Designing a nanobody against a Pam3 gp18-like baseplate plug protein

The target was a protein from Acetobacteraceae annotated as containing a cyanophage baseplate Pam3 plug gp18 domain, and the sequence used may be just one domain of it. The binding site was a mixed surface of loops, strands and short helical stretches, with hydrophobic, polar and charged side chains close together.

Target sequence: MIQIPLIPTPSQTMNVVLNQQSYRLDLYQRSTGLYLNLWRNSAMIVSGALCQNKNPIIHASYLGIGGDLLFIDTLGNDDPRYDGLGSRFILVFIAAGEKQ

Starting nanobody, 123 residues: QVQLQESGGGLVQAGDSLRLSCAASGRTSSNLVMGWFRQAPGKEREFVAASFQTETPKDSVKGRFTISRNNAKNTVYLQMNSLKPEDTAVYYCVARDLDLSSGGNAFTRKPYWGQGTQVTVSS

Backbone model:
Amino acid sequence: MIQIPLIPTPSQTMNVVLNQQSYRLDLYQRSTGLYLNLWRNSAMIVSGALCQNKNPIIHASYLGIGGDLLFIDTLGNDDPRYDGLGSRFILVFIAAGEKQ
Amino acid sequence: QVQLQESGGGLVQAGDSLRLSCAASGRTSSNLVMGWFRQAPGKEREFVAASFQTETPKDSVKGRFTISRNNAKNTVYLQMNSLKPEDTAVYYCVARDLDLSSGGNAFTRKPYWGQGTQVTVSS
């Protein structure tokens, strides 16, 4: 699995390479939680997904990615918030063949 | 079996500084996540700061608290400056051995918690 580096800010956008393909990832904090968009080229694959601890983000929304994105609370069991990104809350990509 | 030993708590006046230490011993790897939580009387346990690939203090204590780490000793420090009575709490060290090369196994291990050290800030 691959960790996606994050910084602890309320909003960030980055390019990520997942399973040898390039995507754009947006993260933004709302009062109700942390939300994620994922883009492939100009197409929005995931729109405003609520980020939850240990809950796959993509599911069946886009099977072409060959895996899924997952937030982990490394020190507890809470859903991610911006001020813990990069240390307490990490984002990982798990390729479909890596599930054990 | 990871054991955590906290030290550095005590009673101080508002505006003072304290430095907490937490040493991890036992079977550890270079992928050890370490951090601090605190629990004030009558309140739920709250996150304070973490050290992994970055050092991330909770936003409400940013600028006053700094987390730092000696990786060779698996020891994390919480430098607390400009202490306020609202910082009064039991401070807990927490650690988790995260080996991301293990795939899903990296997330099956439970965090280890210290016994806590009391910090009391009088006005």

Residues are numbered sequentially along each chain, without an antibody numbering scheme. All structures and outcomes here came from computational prediction, and none was measured in an assay.

In the starting model, the nanobody's CDR2 loop lay against the target's Gly84 to Arg88 stretch. CDR1 and CDR3 met the target's Thr74 and Leu75, with CDR3 reaching on to Met1 and Ile72. Each round was compared with the parent sequence, meaning the best design up to that point.

The first round tried Arg96Asp in CDR3, and the prediction labelled it strongly affinity-reducing. Arg96 had packed against the target's Thr74 and hydrogen-bonded to the backbone of Asp73 and Thr74, although it also sat near the positively charged Lys54. The variant had no reliable docked structure. Aspartate is short and cannot donate side-chain hydrogen bonds, so losing the backbone contacts probably outweighed any relief from repulsion. The change was dropped.

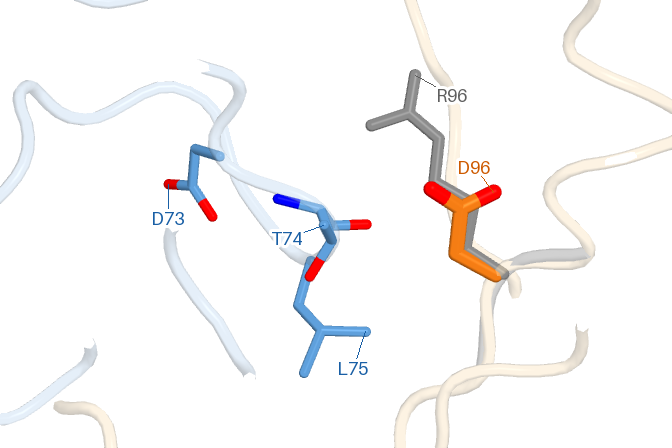
Arg96Asp overlaid on the parent's pose near target Asp73, Thr74 and Leu75, with the old side chain gray, the new one orange and target residues blue. Only one of the repeated predictions is pictured each time, with dashes for its possible hydrogen bonds; the description keeps to bonds found in a majority of the models.

Next came Thr56Asn in CDR2, which was predicted to leave the association about as strong as in the parent sequence. Threonine had rested on the target's Pro8 and Gly84 and hydrogen-bonded to Ser87. Asparagine kept the hydrogen bond and gave up the packing, which suggested that this packing contributed little. Thr56 stayed.

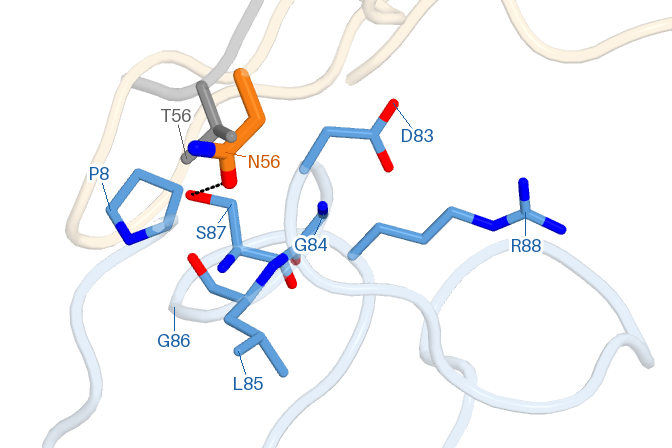
Thr56Asn beside target Pro8 and the stretch from Asp83 to Arg88.

Gly35Asp, in CDR1, was very harmful to predicted binding. Glycine had only grazed the target's Leu75, and with aspartate the complex could not be modelled with confidence. A plausible reading is that a charged side chain was forced into a tight space beside a hydrophobic residue, where it would lose its contact with water and gain no partner. The glycine was retained.

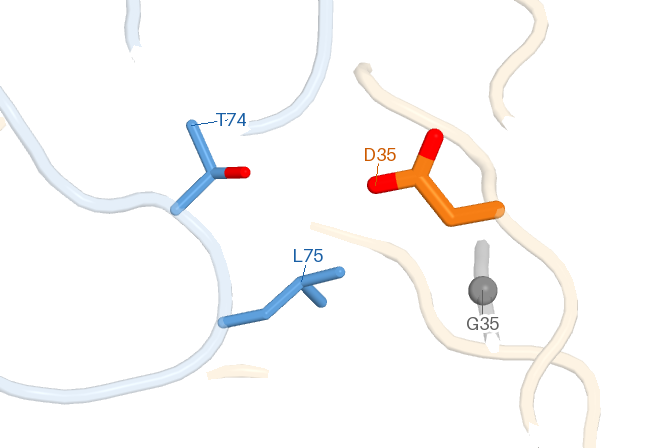
Gly35Asp with target Thr74 and Leu75.

Following Gly104Asn in CDR3, the modelled complex was about equally stable. Glycine had brushed the target's Met1, while asparagine brushed Ile94 and Lys99. Trading one faint contact for another fitted a position on the rim of the interface, and the parent sequence stood.

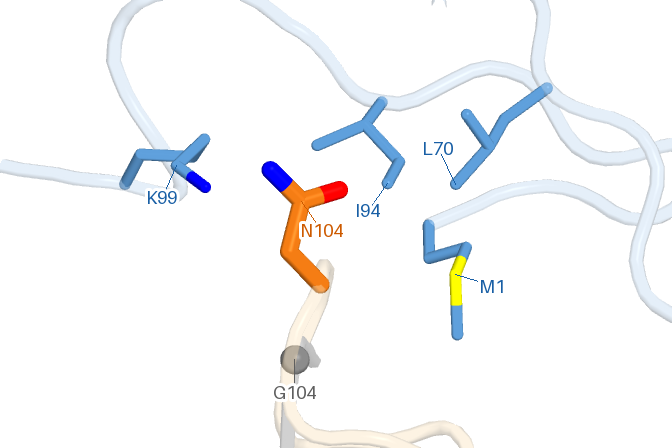
Gly104Asn near target Met1, Leu70, Ile94 and Lys99.

With Val33Phe/Met34Ile/Ala50Glu in place, predicted binding fell steeply. In CDR1, Val33 had packed against the target's Thr74 and Leu75, and Met34 had lightly touched Leu75. In CDR2, Ala50 had sat against Ser87 and Arg88. The variant found no convincing position on the target. Larger side chains at 33 and 50 may have crowded a close fit, even though glutamate could in principle pair with Arg88. No single change could be blamed, and all three were discarded.

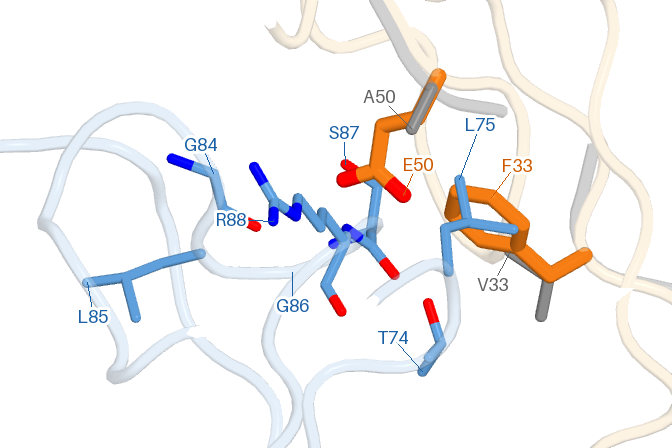
Val33Phe and Ala50Glu overlaid on the parent's pose, with target Thr74, Leu75 and Gly84 to Arg88.

Pro111Ile, near the end of CDR3, came out as strongly affinity-enhancing in the prediction. Both proline and isoleucine packed against the target's Leu75. Elsewhere, the nanobody's Arg96 no longer sat close to the target's Lys54, and its Phe107 stopped packing on Met1. A branched hydrophobic side chain suits a leucine partner, and removing proline may have let the loop settle with less charge repulsion, though the contacts only partly explained so large a gain. This variant became the parent sequence.

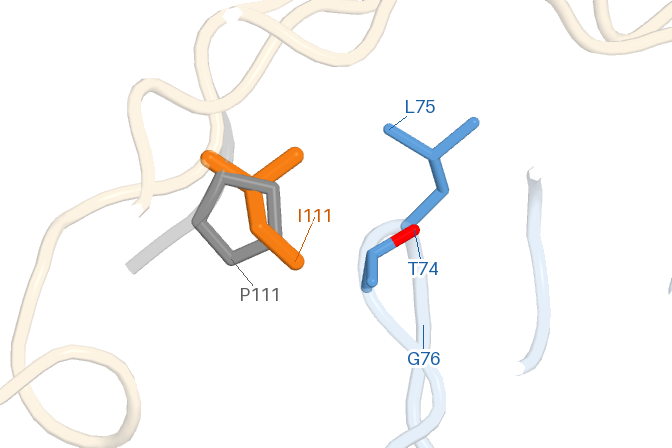
Pro111Ile against target Thr74, Leu75 and Gly76.

Arg96Tyr/Leu100Ala/Ser102Pro, all in CDR3, greatly weakened the predicted association. Arg96 had still been packing on the target's Thr74 and bonding to its backbone. Leu100 had only skimmed Met1, Gln3 and Ile90, and Ser102 had skimmed Met1 and Glu98. No dependable complex emerged. Given the first round, losing the arginine was the likeliest cause, but proline could also have distorted the loop. The set was left behind.

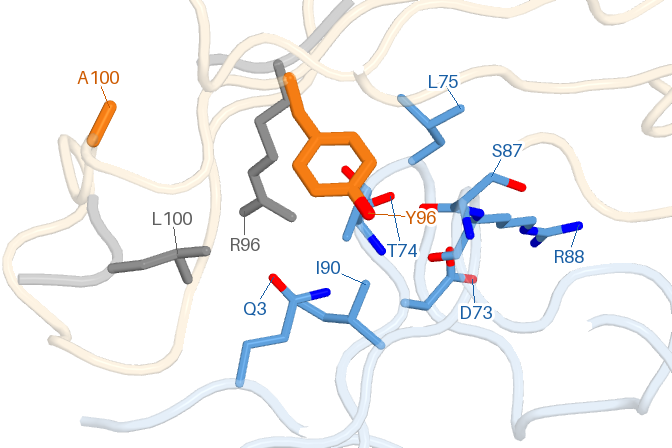
Arg96Tyr and Leu100Ala overlaid on the parent's pose, with target residues including Gln3, Asp73, Thr74, Leu75 and Ile90.

Thr56Tyr/Gly104Tyr/Ile111His was largely inconsequential for predicted binding. Tyr56 kept threonine's packing on the target's Asp83 and Gly84 and added Arg88, but lost Pro8 and the hydrogen bond to Ser87. Tyr104 lay against Ile94 and Glu98 to Gln100, where glycine had made hardly any contact. His111 stayed on Leu75 and added a hydrogen bond to the Thr74 backbone, while the nanobody's Asp59 gained a salt bridge to the target's Arg81. The extra contacts brought no net benefit, perhaps because gains and losses cancelled, and the parent sequence was kept.

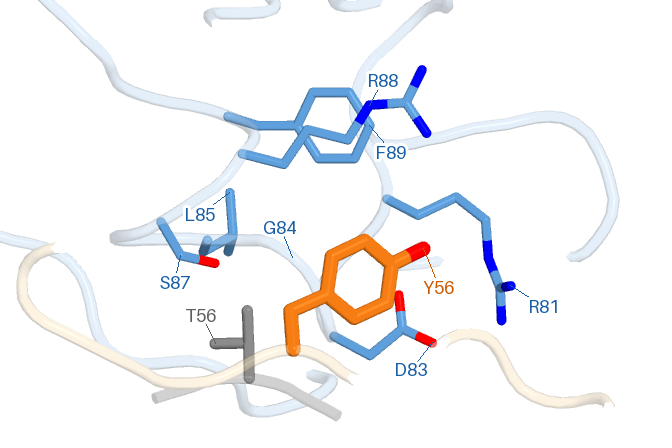
Thr56Tyr among target Arg81, Asp83, Gly84, Ser87, Arg88 and Phe89.

Following Pro57Val/Lys110Pro, the complex was predicted to be more stable. Neither original residue had touched the target consistently. Val57 in CDR2 came only lightly against the target's Asp83, and Pro110 in CDR3 made no lasting contact. The contacts did not explain the gain, although removing one proline and adding another could have altered the shapes the loops preferred. Both changes were carried forward.

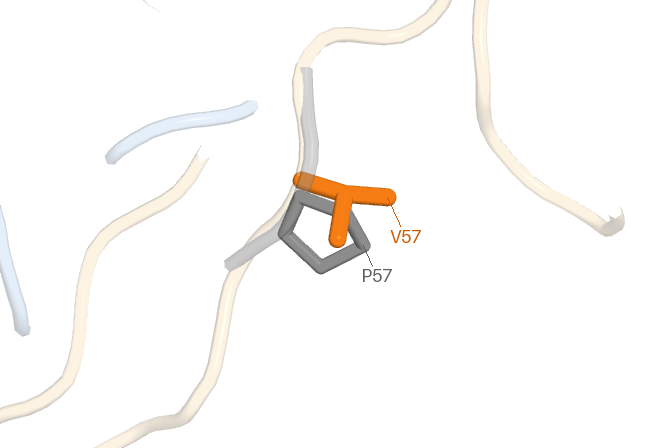
Pro57Val, with no target residue near enough to be drawn.

With Ala106Ile/Arg109Ser in CDR3, predicted binding stayed roughly level. Isoleucine packed on the target's Met1 and Ile72, which alanine had scarcely reached, and the nanobody's Phe107 picked up a contact with Lys54. Position 109 had no regular partner either way. Isoleucine was a chemically sensible match for this hydrophobic patch, but the pair offered no clear advantage and was not adopted.

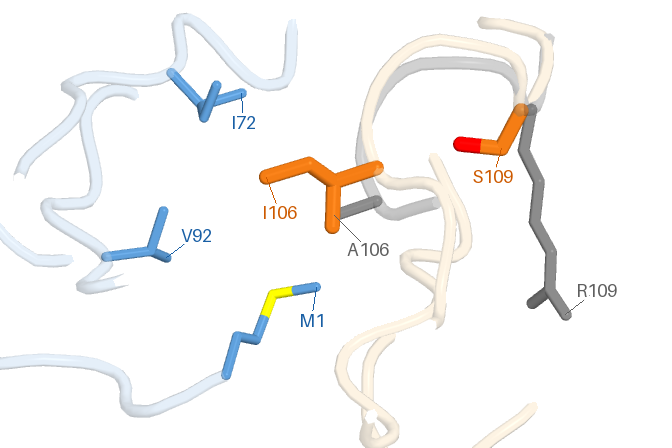
Ala106Ile and Arg109Ser, with target Met1, Ile72 and Val92.

Gln53Ala, in CDR2, was essentially affinity-neutral in the prediction. It removed a side-chain hydrogen bond to the target's Gln3 and preserved the main-chain bond to Gly86, while the nanobody's Phe107 again gained contact with Lys54. The bond to Gln3 therefore seemed dispensable, as polar contacts often are when water can replace them. Gln53 remained in the parent sequence.

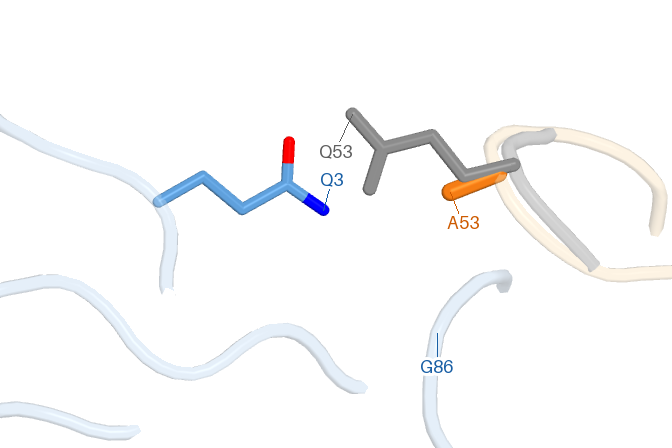
Gln53Ala with target Gln3 and Gly86.

Glu55Asp/Gly104Ser did not appreciably alter the predicted association. Neither acidic residue at CDR2 position 55 engaged the target consistently. Ser104 just reached the target's Gln100, where glycine had glanced off Met1, Lys99 and Gln100. The nanobody's Phe107 gained packing on Met1 and Ile90 without evident benefit. These were conservative changes at apparently peripheral positions, and neither was kept.

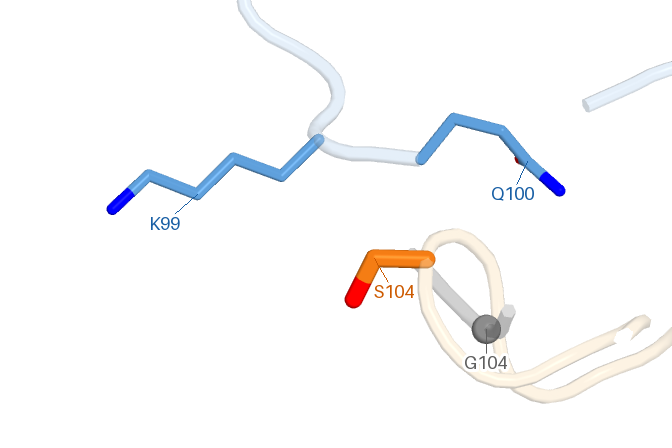
Gly104Ser near target Lys99 and Gln100.

Thr56Trp/Ala106Ile/Phe107Leu was beneficial for predicted binding. Threonine had packed on the target's Pro8, Asp83 and Gly84 and bonded to Ser87. Tryptophan instead spread across Arg81, Asp83, Gly84, Arg88 and Phe89 and hydrogen-bonded to Asp83. In CDR3, Ile106 again covered Met1 and Ile72, while Leu107 kept Ile72 but gave up phenylalanine's contacts with Leu70 and Gln100. Elsewhere, the nanobody's Ala50 lost its packing on Ser87, and its Asp59 lost hydrogen bonds to Tyr82 and Asp83.

Tryptophan's broad ring suits arginine and phenylalanine neighbours, and its ring NH can bond to a carboxylate. The smaller leucine may also have made room for Ile106. None of these changes was isolated, so the credit belonged to the set, which became the parent sequence.

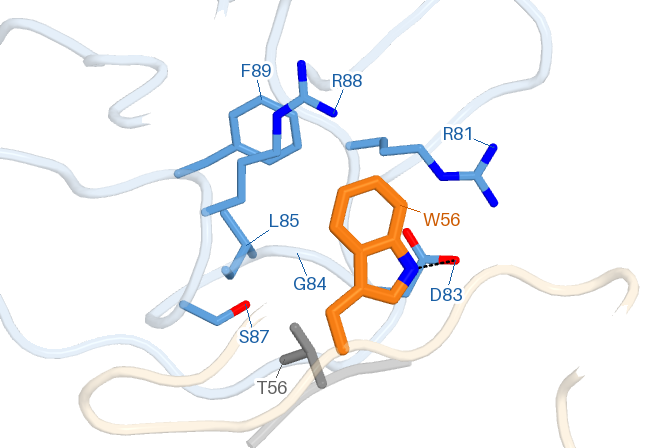
Thr56Trp with target Arg81, Asp83, Gly84, Arg88 and Phe89.

Following Arg96Ile/Asn105Ser/Leu107Arg in CDR3, the modelled complex was far less stable. Arg96 had held the target's Thr74 through packing and a backbone hydrogen bond, Asn105 had grazed Met1, and Leu107 had rested on Ile72. The variant could not be placed reliably. Isoleucine cannot replace arginine's hydrogen bond, and a charge at 107 is a poor match for Ile72, so either could have been responsible. The changes were rejected.

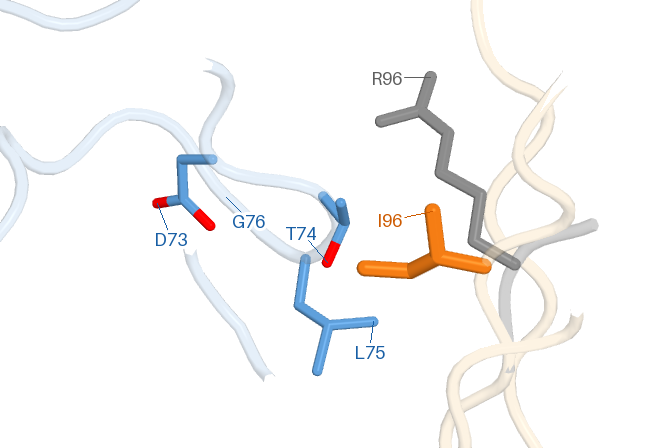
Arg96Ile overlaid on the parent's pose beside target Asp73 to Gly76.

With Leu98Met in CDR3, predicted binding held about level. Leucine had packed on the target's Thr74, and the longer methionine also reached Ile72 and Ile90. The nanobody's Arg96 regained its bond to the Asp73 backbone, and its Leu100 packed on Met1 and Ile2. Either hydrophobic side chain appeared to serve, and Leu98 stayed.

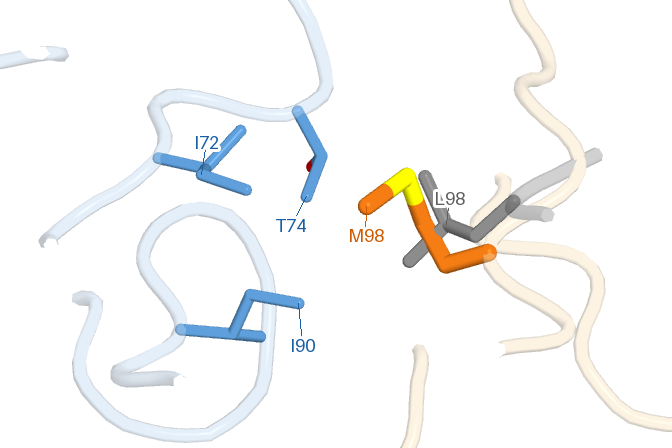
Leu98Met with target Ile72, Thr74 and Ile90.

Trp56Met, in CDR2, was predicted to be close to affinity-neutral. Methionine kept the packing on the target's Asp83, Gly84, Arg88 and Phe89, but lost Arg81 and the hydrogen bond to Asp83. This suggested that neither the aromatic ring nor its hydrogen bond was essential. The parent sequence kept its tryptophan.

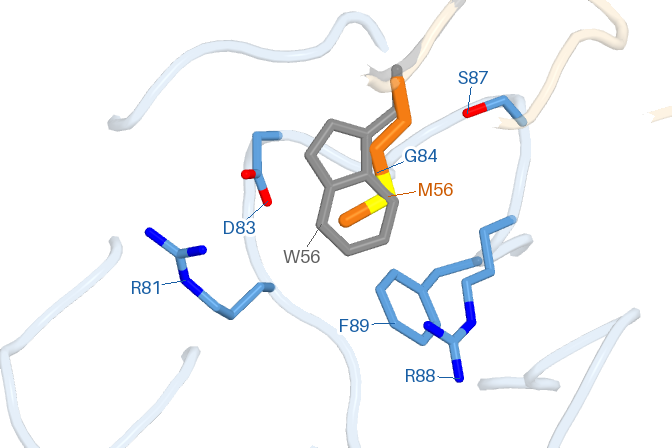
Trp56Met among target Arg81, Asp83, Gly84, Arg88 and Phe89.

The best design overall carried Thr56Trp/Pro57Val/Ala106Ile/Phe107Leu/Lys110Pro/Pro111Ile. It had a confidently modelled interface and was predicted to bind far better than the starting nanobody.

Final sequence: QVQLQESGGGLVQAGDSLRLSCAASGRTSSNLVMGWFRQAPGKEREFVAASFQTEWVKDSVKGRFTISRNNAKNTVYLQMNSLKPEDTAVYYCVARDLDLSSGGNILTRPIYWGQGTQVTVSS

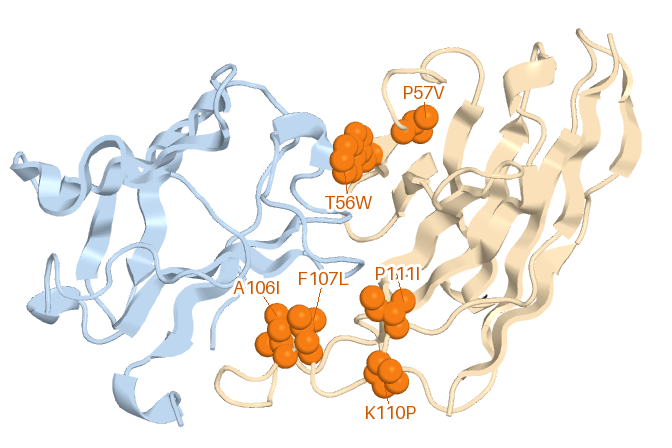
The whole final complex, with the target pale blue, the nanobody pale orange and the side chains that differ from the start shown as orange spheres.

The predictions favored a close, mostly hydrophobic fit around the target's Thr74 and Leu75, supplied by the nanobody's Val33, Val94, Leu98 and Ile111. Isoleucine in place of proline at 111 was the only change shown to help on its own. Arginine was favored at 96, where it bonded to the Thr74 backbone. Every variant lacking it fared far worse, although only aspartate was tried alone. The target's Met1 and Ile72 were covered by aliphatic side chains at 106 and 107.

Across the site, the favored design had Thr54 hydrogen-bonding to the target's backbone from Leu85 to Ser87, Phe52 on Ser87 and Ile90, Phe47 and Ala50 on Arg88, and Asp59 paired with Arg81. Position 56 accepted either tryptophan or methionine against the surface from Asp83 to Phe89. Val57 and Pro110 helped as a pair, possibly through loop shape, while positions 53, 55, 104 and 109 appeared tolerant of the changes tried.

The predictions argued against replacing Arg96 or putting aspartate at 35, next to the target's Leu75. With less certainty, because these came in groups, they also disfavored bulk at 33, glutamate at 50, proline at 102 and a charge at 107. Extra contacts alone often left predicted binding unchanged, so a fuller-looking interface was not enough reason to keep a change.